Interviewer: An aspartate on a helix of our target, an ABM domain-containing protein, is hydrogen-bonded by four consecutive residues of a nanobody.

The target sequence: MKELPAFCSIHPYFRVKPERMDSFSQLMTDFVERTQNEEGVIFYGFTCHGNEVLCREAYINAHALLHHLDNVADLLDEASKIAELTRLEIHGSEADITHLREPLAKWQPDFYTFKLGFIH

The starting nanobody: QVQLVESGGRLVQTGGSLRLSCAASGDLSSINEMGWFRQAPGKEREFVAAIGQRSGFAYYADSVAGRFTISRDNAKNTVALQMNSLKPEDTAIYYCAALKLPGSLGVYDYWGQGTQVTVSS

Predicted structure:
């Protein structure tokens, strides 16, 4: 049996104060620049619908994801001043999710355990 | 350019506790993460725990989760490993390690000389 791909992803949903969209756009640039050199990131990008912003991001494992959150901790603090985190999803294997429950608890994430699929 | 010095390793009995400390010096501006590895005789070096230098997010190997706690003191540039409920299989040389921004996870750039922990039956 071919092993399923091992990675985890985090999906933060932000509602940005409409008058602060220019400032948030600068933060998005800063997030991308800080993240692009991380060896554990698989993909990373922001998508927008009006003042609602989703970051689509994936990491090779829970350690890489926690490394990322530490790497951008100051930018997350800045984002919290001008946007609300309305939803946080974590997708991954049970093993990765087990590592993430306690560290991420303060953000009340919804956890989705990998069941079926692939990545090329 | 970064120097790591471990201390605190000694002989303890099964069920005992021990605290390791790692002092970092040199050009610390590039260090993103610090952690602990261990190597038992005849075995490969294995990851134990790591802690991020900005936010303090900690990550633990499954074998030590719930028993060991990694912590940091940024003012003193030290990282500590509190080891509780020690078992004979925790016997190893414990190494402090540091990872540069944004490094290759699992391949740490700087290493200490190690400190011996021995857990007797």
């Amino acid at each position: 049996m071919k092993e399923l791909p091992a990675f985890c992803s985090i999906h933060p949903y932000f509602r940005v104060k409409p008058e602060r969209m220019d400032s948030f756009s600068q933060l998005m640039t800063d997030f991308v620049e800080r993240t692009q050199n991380e060896e554990g990131v698989i993909f990373y990008g922001f998508t927008c619908h009006g003042n609602e912003v989703l970051c689509r991001e994936a990491y090779i494992n829970a350690h890489a994801l926690l490394h990322h959150l530490d790497n951008v901790a100051d930018l997350l603090d800045e984002a919290s001043k001008i946007a609300e985190l309305t939803r946080l999803e974590i997708h991954g294997s049970e093993a990765d999710i087990t590592h993430l429950r306690e560290p991420l608890a303060k953000w009340q994430p919804d956890f989705y355990t990998f069941k079926l699929g692939f990545i090329h | 350019q970064v120097q790591l010095v471990e201390s605190g390793g000694r002989l303890v009995q099964t069920g005992g506790s021990l605290r390791l400390s790692c002092a970092a010096s040199g050009d610390l501006s590039s260090i993103n993460e610090m952690g602990w590895f261990r190597q038992a005789p005849g075995k490969e070096r294995e990851f134990v725990a790591a802690i991020g230098q900005r936010s303090g997010f900690a990550y633990y190997a499954d074998s030590v989760a719930g028993r060991f706690t990694i912590s940091r003191d940024n003012a003193k540039n030290t990282v500590a490993l509190q080891m509780n409920s020690l078992k004979p299989e925790d016997t190893a040389i414990y190494y402090c390690a540091a990872l540069k921004l944004p490094g290759s996870l699992g391949v740490y750039d700087y290493w200490g000389q190690g400190t011996q922990v021995t857990v007797s039956s």

How should we read the comparisons?

Designer: Every structure, and every gain or loss, is a computed estimate rather than a measurement. Numbering runs sequentially along each chain, without an antibody scheme, making that aspartate Asp70. Mutations are always in the nanobody, and each design is compared with the best so far, the reference.

Interviewer: Does Arg54 to Lys, in CDR2, cost us any binding?

Designer: Yes, predicted binding drops. Arg54 forms a salt bridge with target Asp74, and packs against and hydrogen-bonds to Asp70 and Asn71. Lysine keeps the charge but yields no reliable pose, suggesting that arginine's reach or hydrogen bonding matters too.

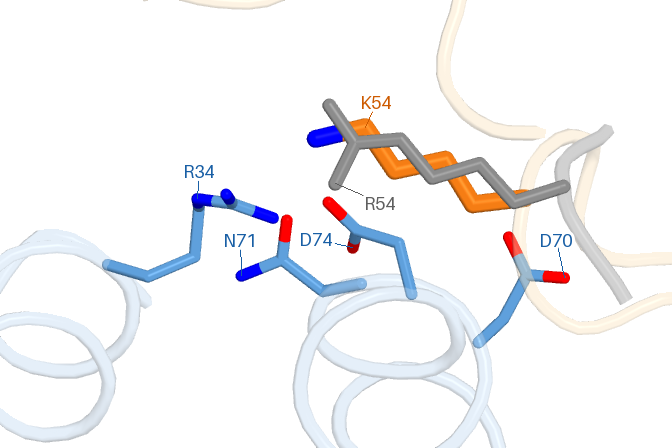
Arg54 to Lys, overlaid on the reference pose, with the old side chain gray, the new orange, and target Arg34, Asp70, Asn71 and Asp74 blue. Throughout, dashed lines are the polar contacts of just the one model drawn; only those that persist from model to model count as bonds in the text.

Interviewer: How does Glu33 to Leu, in CDR1, compare with the reference?

Designer: It falls far short in predicted affinity. Glu33 rests against target His63 and hydrogen-bonds to it. Leucine's side chain cannot make that bond, which may be why its complex is uncertain.

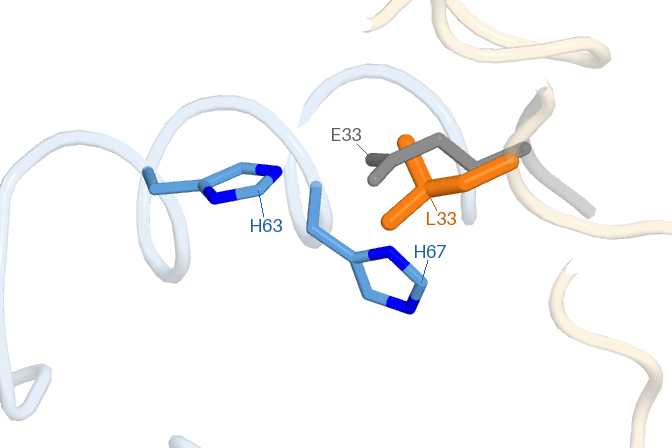
Glu33 to Leu, overlaid on the reference pose beside target His63 and His67.

Interviewer: True or false: Arg54 to Glu with Ser55 to Arg binds less tightly.

Designer: True, far less tightly in the prediction, with no dependable pose. Both original residues hydrogen-bond to target Asp70. Glutamate may be repelled by this acidic patch and arginine may crowd it, but their effects cannot be separated.

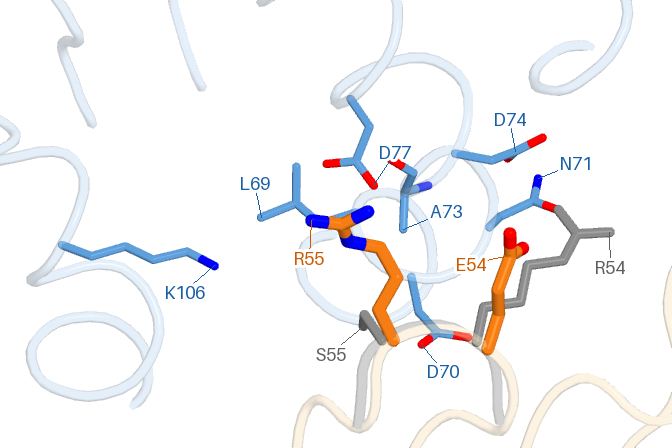
Arg54 to Glu and Ser55 to Arg, overlaid on the reference pose near target Asp70, Asn71 and Asp74.

Interviewer: With Tyr108 to His, in CDR3, would the nanobody hold on more firmly?

Designer: No, less firmly, as modelled. Tyr108 only grazes target His63, and the histidine design has no trustworthy placement. So faint a contact does not explain the loss.

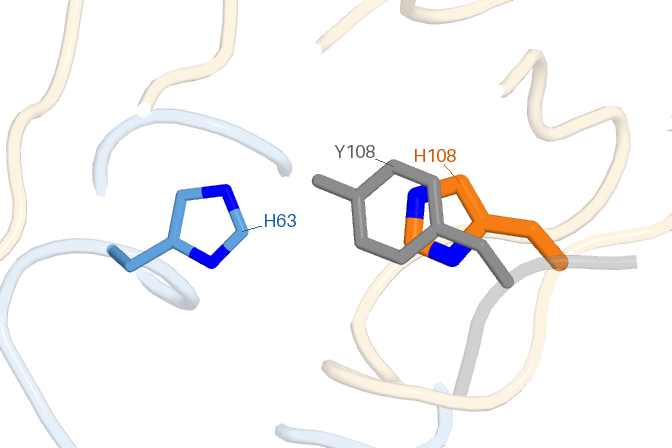
Tyr108 to His beside target His63.

Interviewer: Does Ser55 to Asp cost anything?

Designer: Yes, much of the predicted binding. Ser55 nestles against target Asp70, hydrogen-bonding through both backbone and side chain. No convincing complex emerges with aspartate, plausibly because two negative charges would meet.

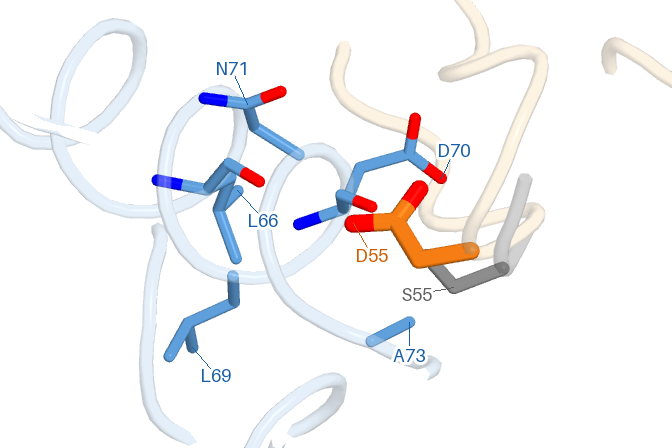
Ser55 to Asp, overlaid on the reference pose near target Leu69, Asp70 and Ala73.

Interviewer: How does Leu105 to Arg, in CDR3, measure up?

Designer: Its computed affinity is far below the reference's. Leu105 lies against target His63, Ala64 and His67. Arginine leaves the pose unresolved; a long, charged side chain probably suits that surface poorly.

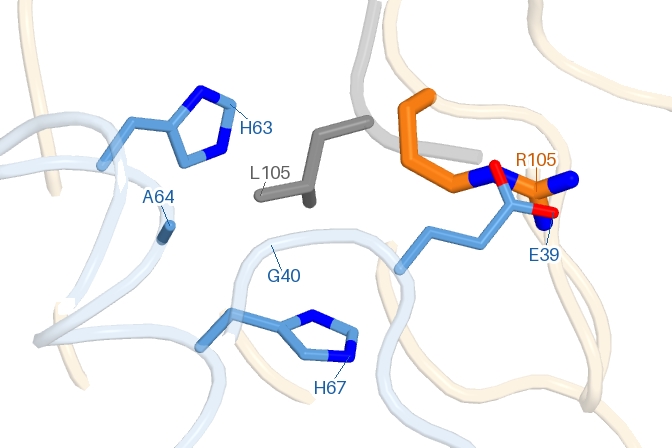
Leu105 to Arg, overlaid on the reference pose near target Glu39, His63, Ala64 and His67.

Interviewer: True or false: Phe57 to Leu, in CDR2, weakens binding.

Designer: False; it is predicted to bind more tightly and becomes the reference. Leucine keeps phenylalanine's contacts with target Leu66, Leu69 and Pro103, while dropping Asp70 and Trp107. Nanobody Arg54 also stops packing against target Asn71. The smaller side chain may fit this hydrophobic patch more comfortably.

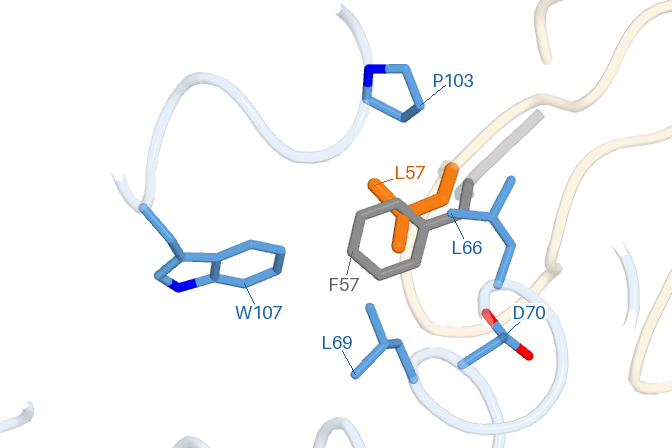
Phe57 to Leu among target Leu66, Leu69, Asp70, Pro103 and Trp107.

Interviewer: Would Gln53 to Lys with Tyr59 to Ser, both in CDR2, give a firmer hold?

Designer: No, a much weaker one is expected. Position 53 keeps its backbone bond to target Asp70. Tyr59 covers target Ala62, His63, Leu66 and His99, whereas serine reaches only His63. That lost packing may outweigh new contacts elsewhere, though neither mutation is tested alone.

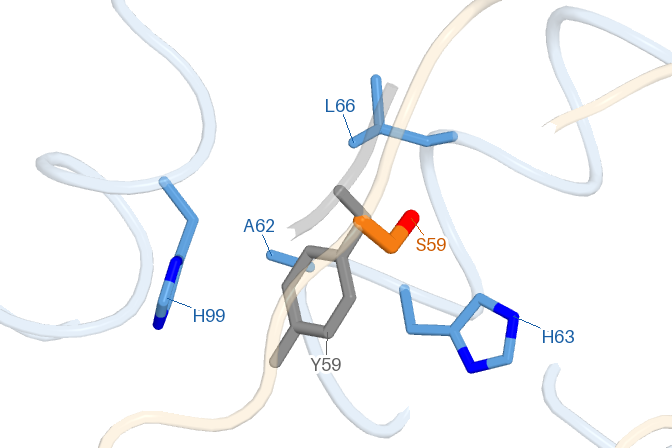
Tyr59 to Ser beside target Ala62, His63, Leu66 and His99.

Interviewer: Is there a cost to Leu57 to Ile with Leu105 to Phe?

Designer: Yes, modelled binding falls. Phenylalanine adds contact with target Ile60, but isoleucine loses target Leu69, and nanobody Tyr60 loses its backbone bond to target His99. Either change of shape could be responsible.

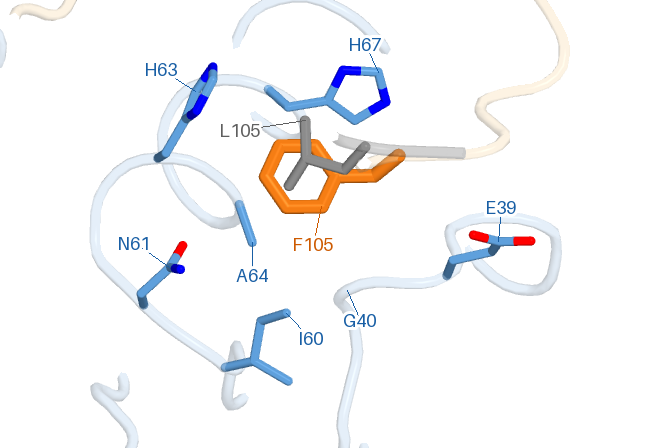
Leu105 to Phe near target Ile60, His63, Ala64 and His67.

Interviewer: Where does Leu101 to Asn, in CDR3, stand against the reference?

Designer: It outperforms it in predicted affinity and is carried forward alongside Leu57. Both leucine and the more polar asparagine merely brush target Asn71, so the contacts leave this gain unexplained.

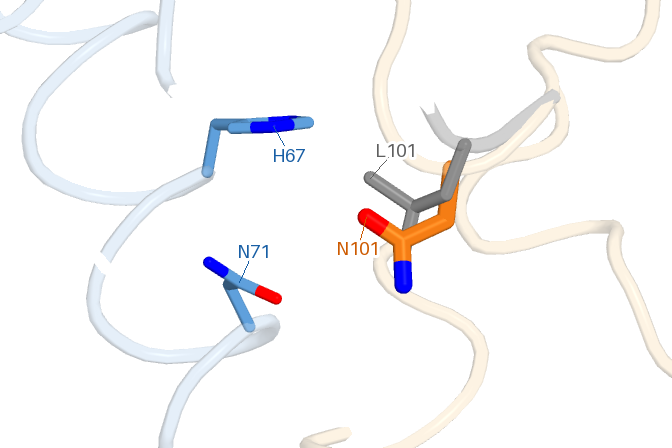
Leu101 to Asn near target His67 and Asn71.

Interviewer: True or false: Asn32 to Ile, in CDR1, loosens binding.

Designer: True, according to the prediction. Asn32 hydrogen-bonds to target His67, while isoleucine only leans against it. Nonpolar contact seems a poor substitute for that bond.

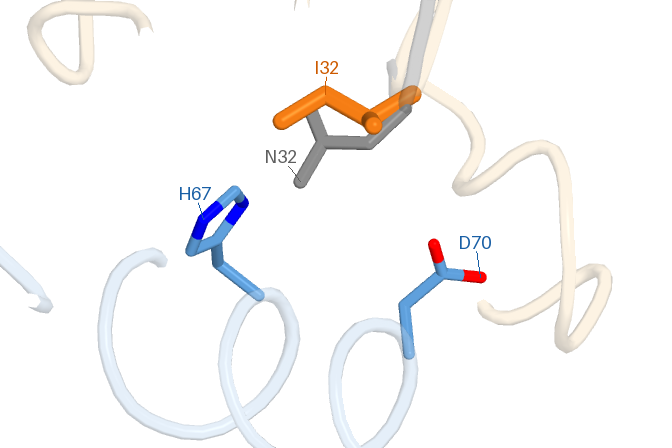
Asn32 to Ile beside target His67 and Asp70.

Interviewer: Would Arg54 to Gly make the grip firmer?

Designer: No, the computed grip is far weaker, and the pose uncertain. In this reference, Arg54 packs against target Asp70 and hydrogen-bonds to Asn71's backbone. Glycine removes the side chain and may slacken the loop, apparently outweighing any relief from the nearby positive charge of target Arg34.

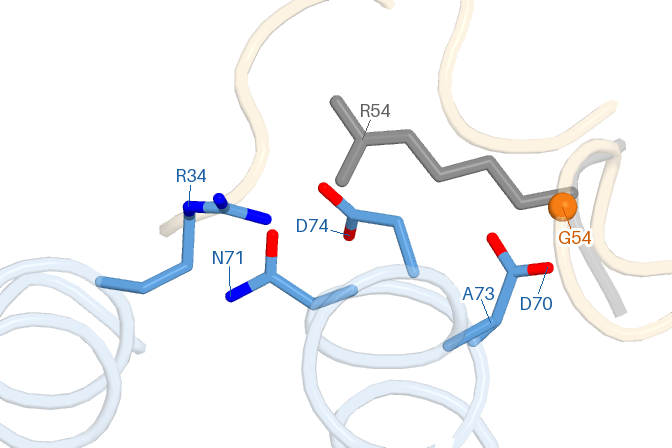
Arg54 to Gly, overlaid on the reference pose near target Arg34, Asp70, Asn71 and Asp74.

Interviewer: Do we lose anything with Tyr59 to Arg?

Designer: Yes, predicted binding declines. Arginine gains a hydrogen bond to target His63 and still touches Leu66, but gives up Ala62 and His99. Nanobody Leu105 gains a backbone bond to target Glu39, yet nanobody Glu33 and Phe47 lose packing and Tyr60 loses its backbone bond. Tyrosine's broad ring probably helps seat this region.

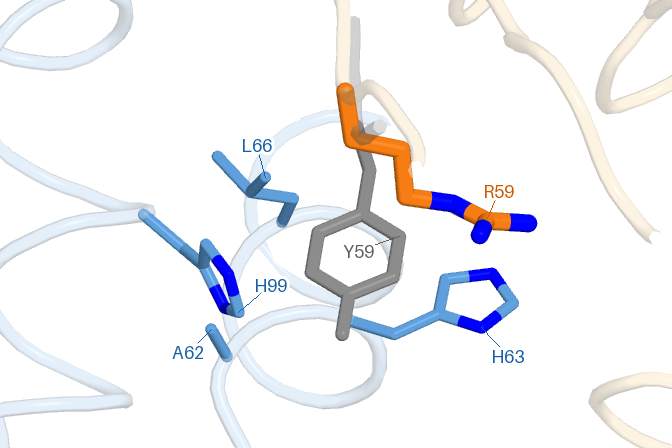
Tyr59 to Arg among target Ala62, His63, Leu66 and His99.

Interviewer: How does Gln53 to Leu with Gly106 to Asp compare?

Designer: It surpasses the reference in computed affinity, and both mutations are kept. Leu53 retains the backbone bond to target Asp70, while position 106, in CDR3, has no persistent target contact before or after. Nanobody Glu33 gains a hydrogen bond to target His67, suggesting an indirect benefit that cannot be assigned to either mutation.

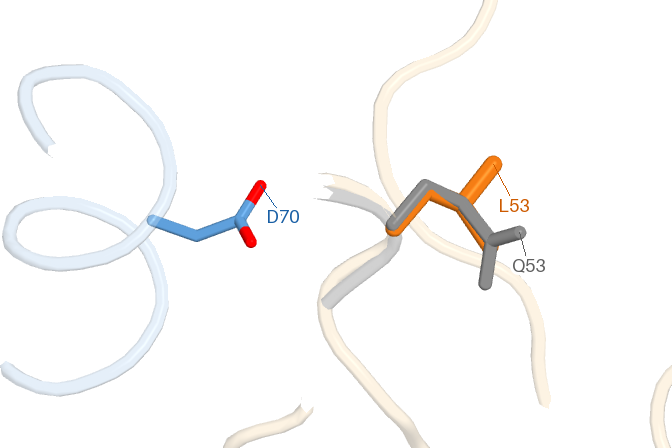
Gln53 to Leu beside target Asp70.

Interviewer: True or false: Gly103 to Tyr, in CDR3, binds less tightly.

Designer: True, by a wide predicted margin. Glycine just skims target Glu39. Tyrosine reaches target Asn37, but nanobody Leu105 loses its packing against target His63, so the added bulk may displace the loop.

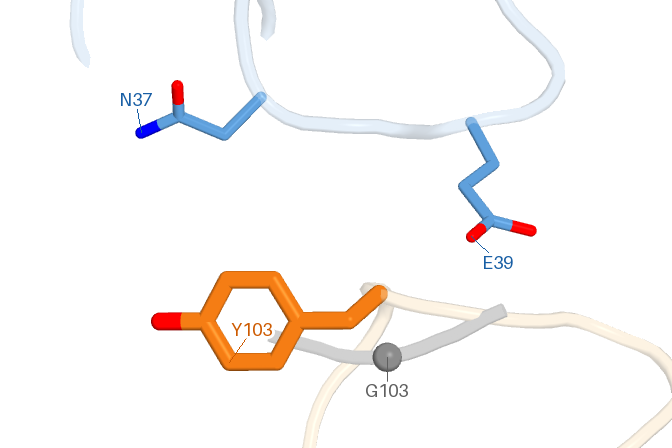
Gly103 to Tyr near target Asn37 and Glu39.

Interviewer: With Arg54 to His and Ser55 to Lys, would it hold more firmly?

Designer: No, far less firmly in the model, with no credible pose. The original pair grips target Asp70, with Arg54 also bridging to target Asp74. Histidine may be too short and weakly charged, or lysine too bulky.

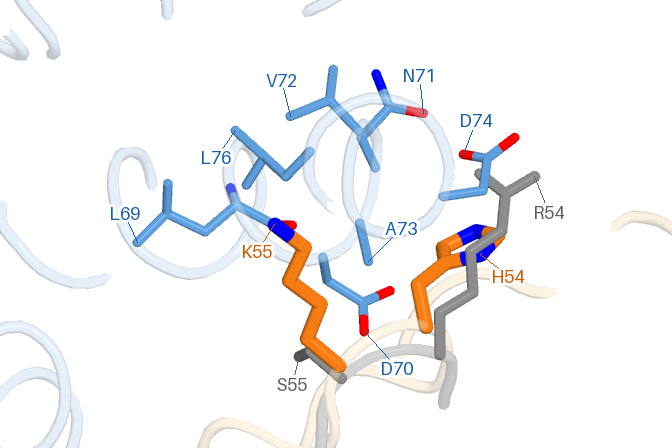
Arg54 to His and Ser55 to Lys, overlaid on the reference pose near target Asp70, Asn71 and Asp74.

Interviewer: Which design is best overall?

Designer: The one combining Gln53 to Leu, Phe57 to Leu, Leu101 to Asn and Gly106 to Asp. It is predicted to bind far better than the start, with a confidently modelled interface.

Its sequence: QVQLVESGGRLVQTGGSLRLSCAASGDLSSINEMGWFRQAPGKEREFVAAIGLRSGLAYYADSVAGRFTISRDNAKNTVALQMNSLKPEDTAIYYCAALKNPGSLDVYDYWGQGTQVTVSS

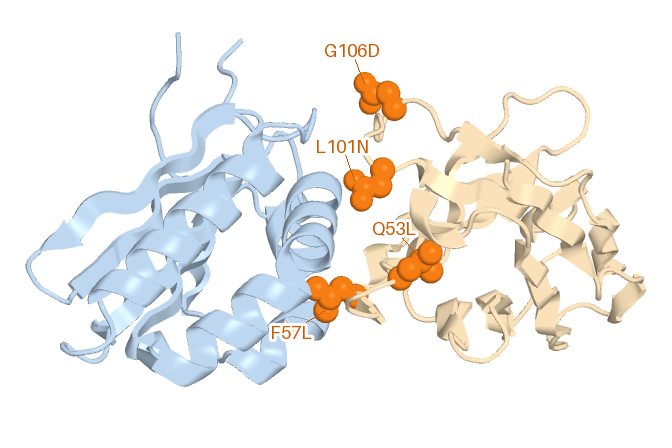
The final complex, with the target pale blue, the nanobody pale orange and the mutated side chains as orange spheres.

Interviewer: What does this target want from a binder?

Designer: The predictions favor a CDR2 backbone that hydrogen-bonds to target Asp70, with a small serine at nanobody position 55 and an arginine at 54 reaching target Asp74. Around target His63 and His67, they favor polar partners, nanobody Glu33 and probably Asn32, although the latter is not among the final contacts. Packing comes from the nanobody's aromatic Tyr59 and its leucines at 57 and 105, with Leu57 covering target Leu66, Leu69 and Pro103.

They disfavor negative charge beside target Asp70 and, in the nanobody, replacing Arg54 even with lysine, trading CDR1 hydrogen bonds for hydrophobic side chains, putting arginine at 59 or 105, or placing a bulky ring at Gly103.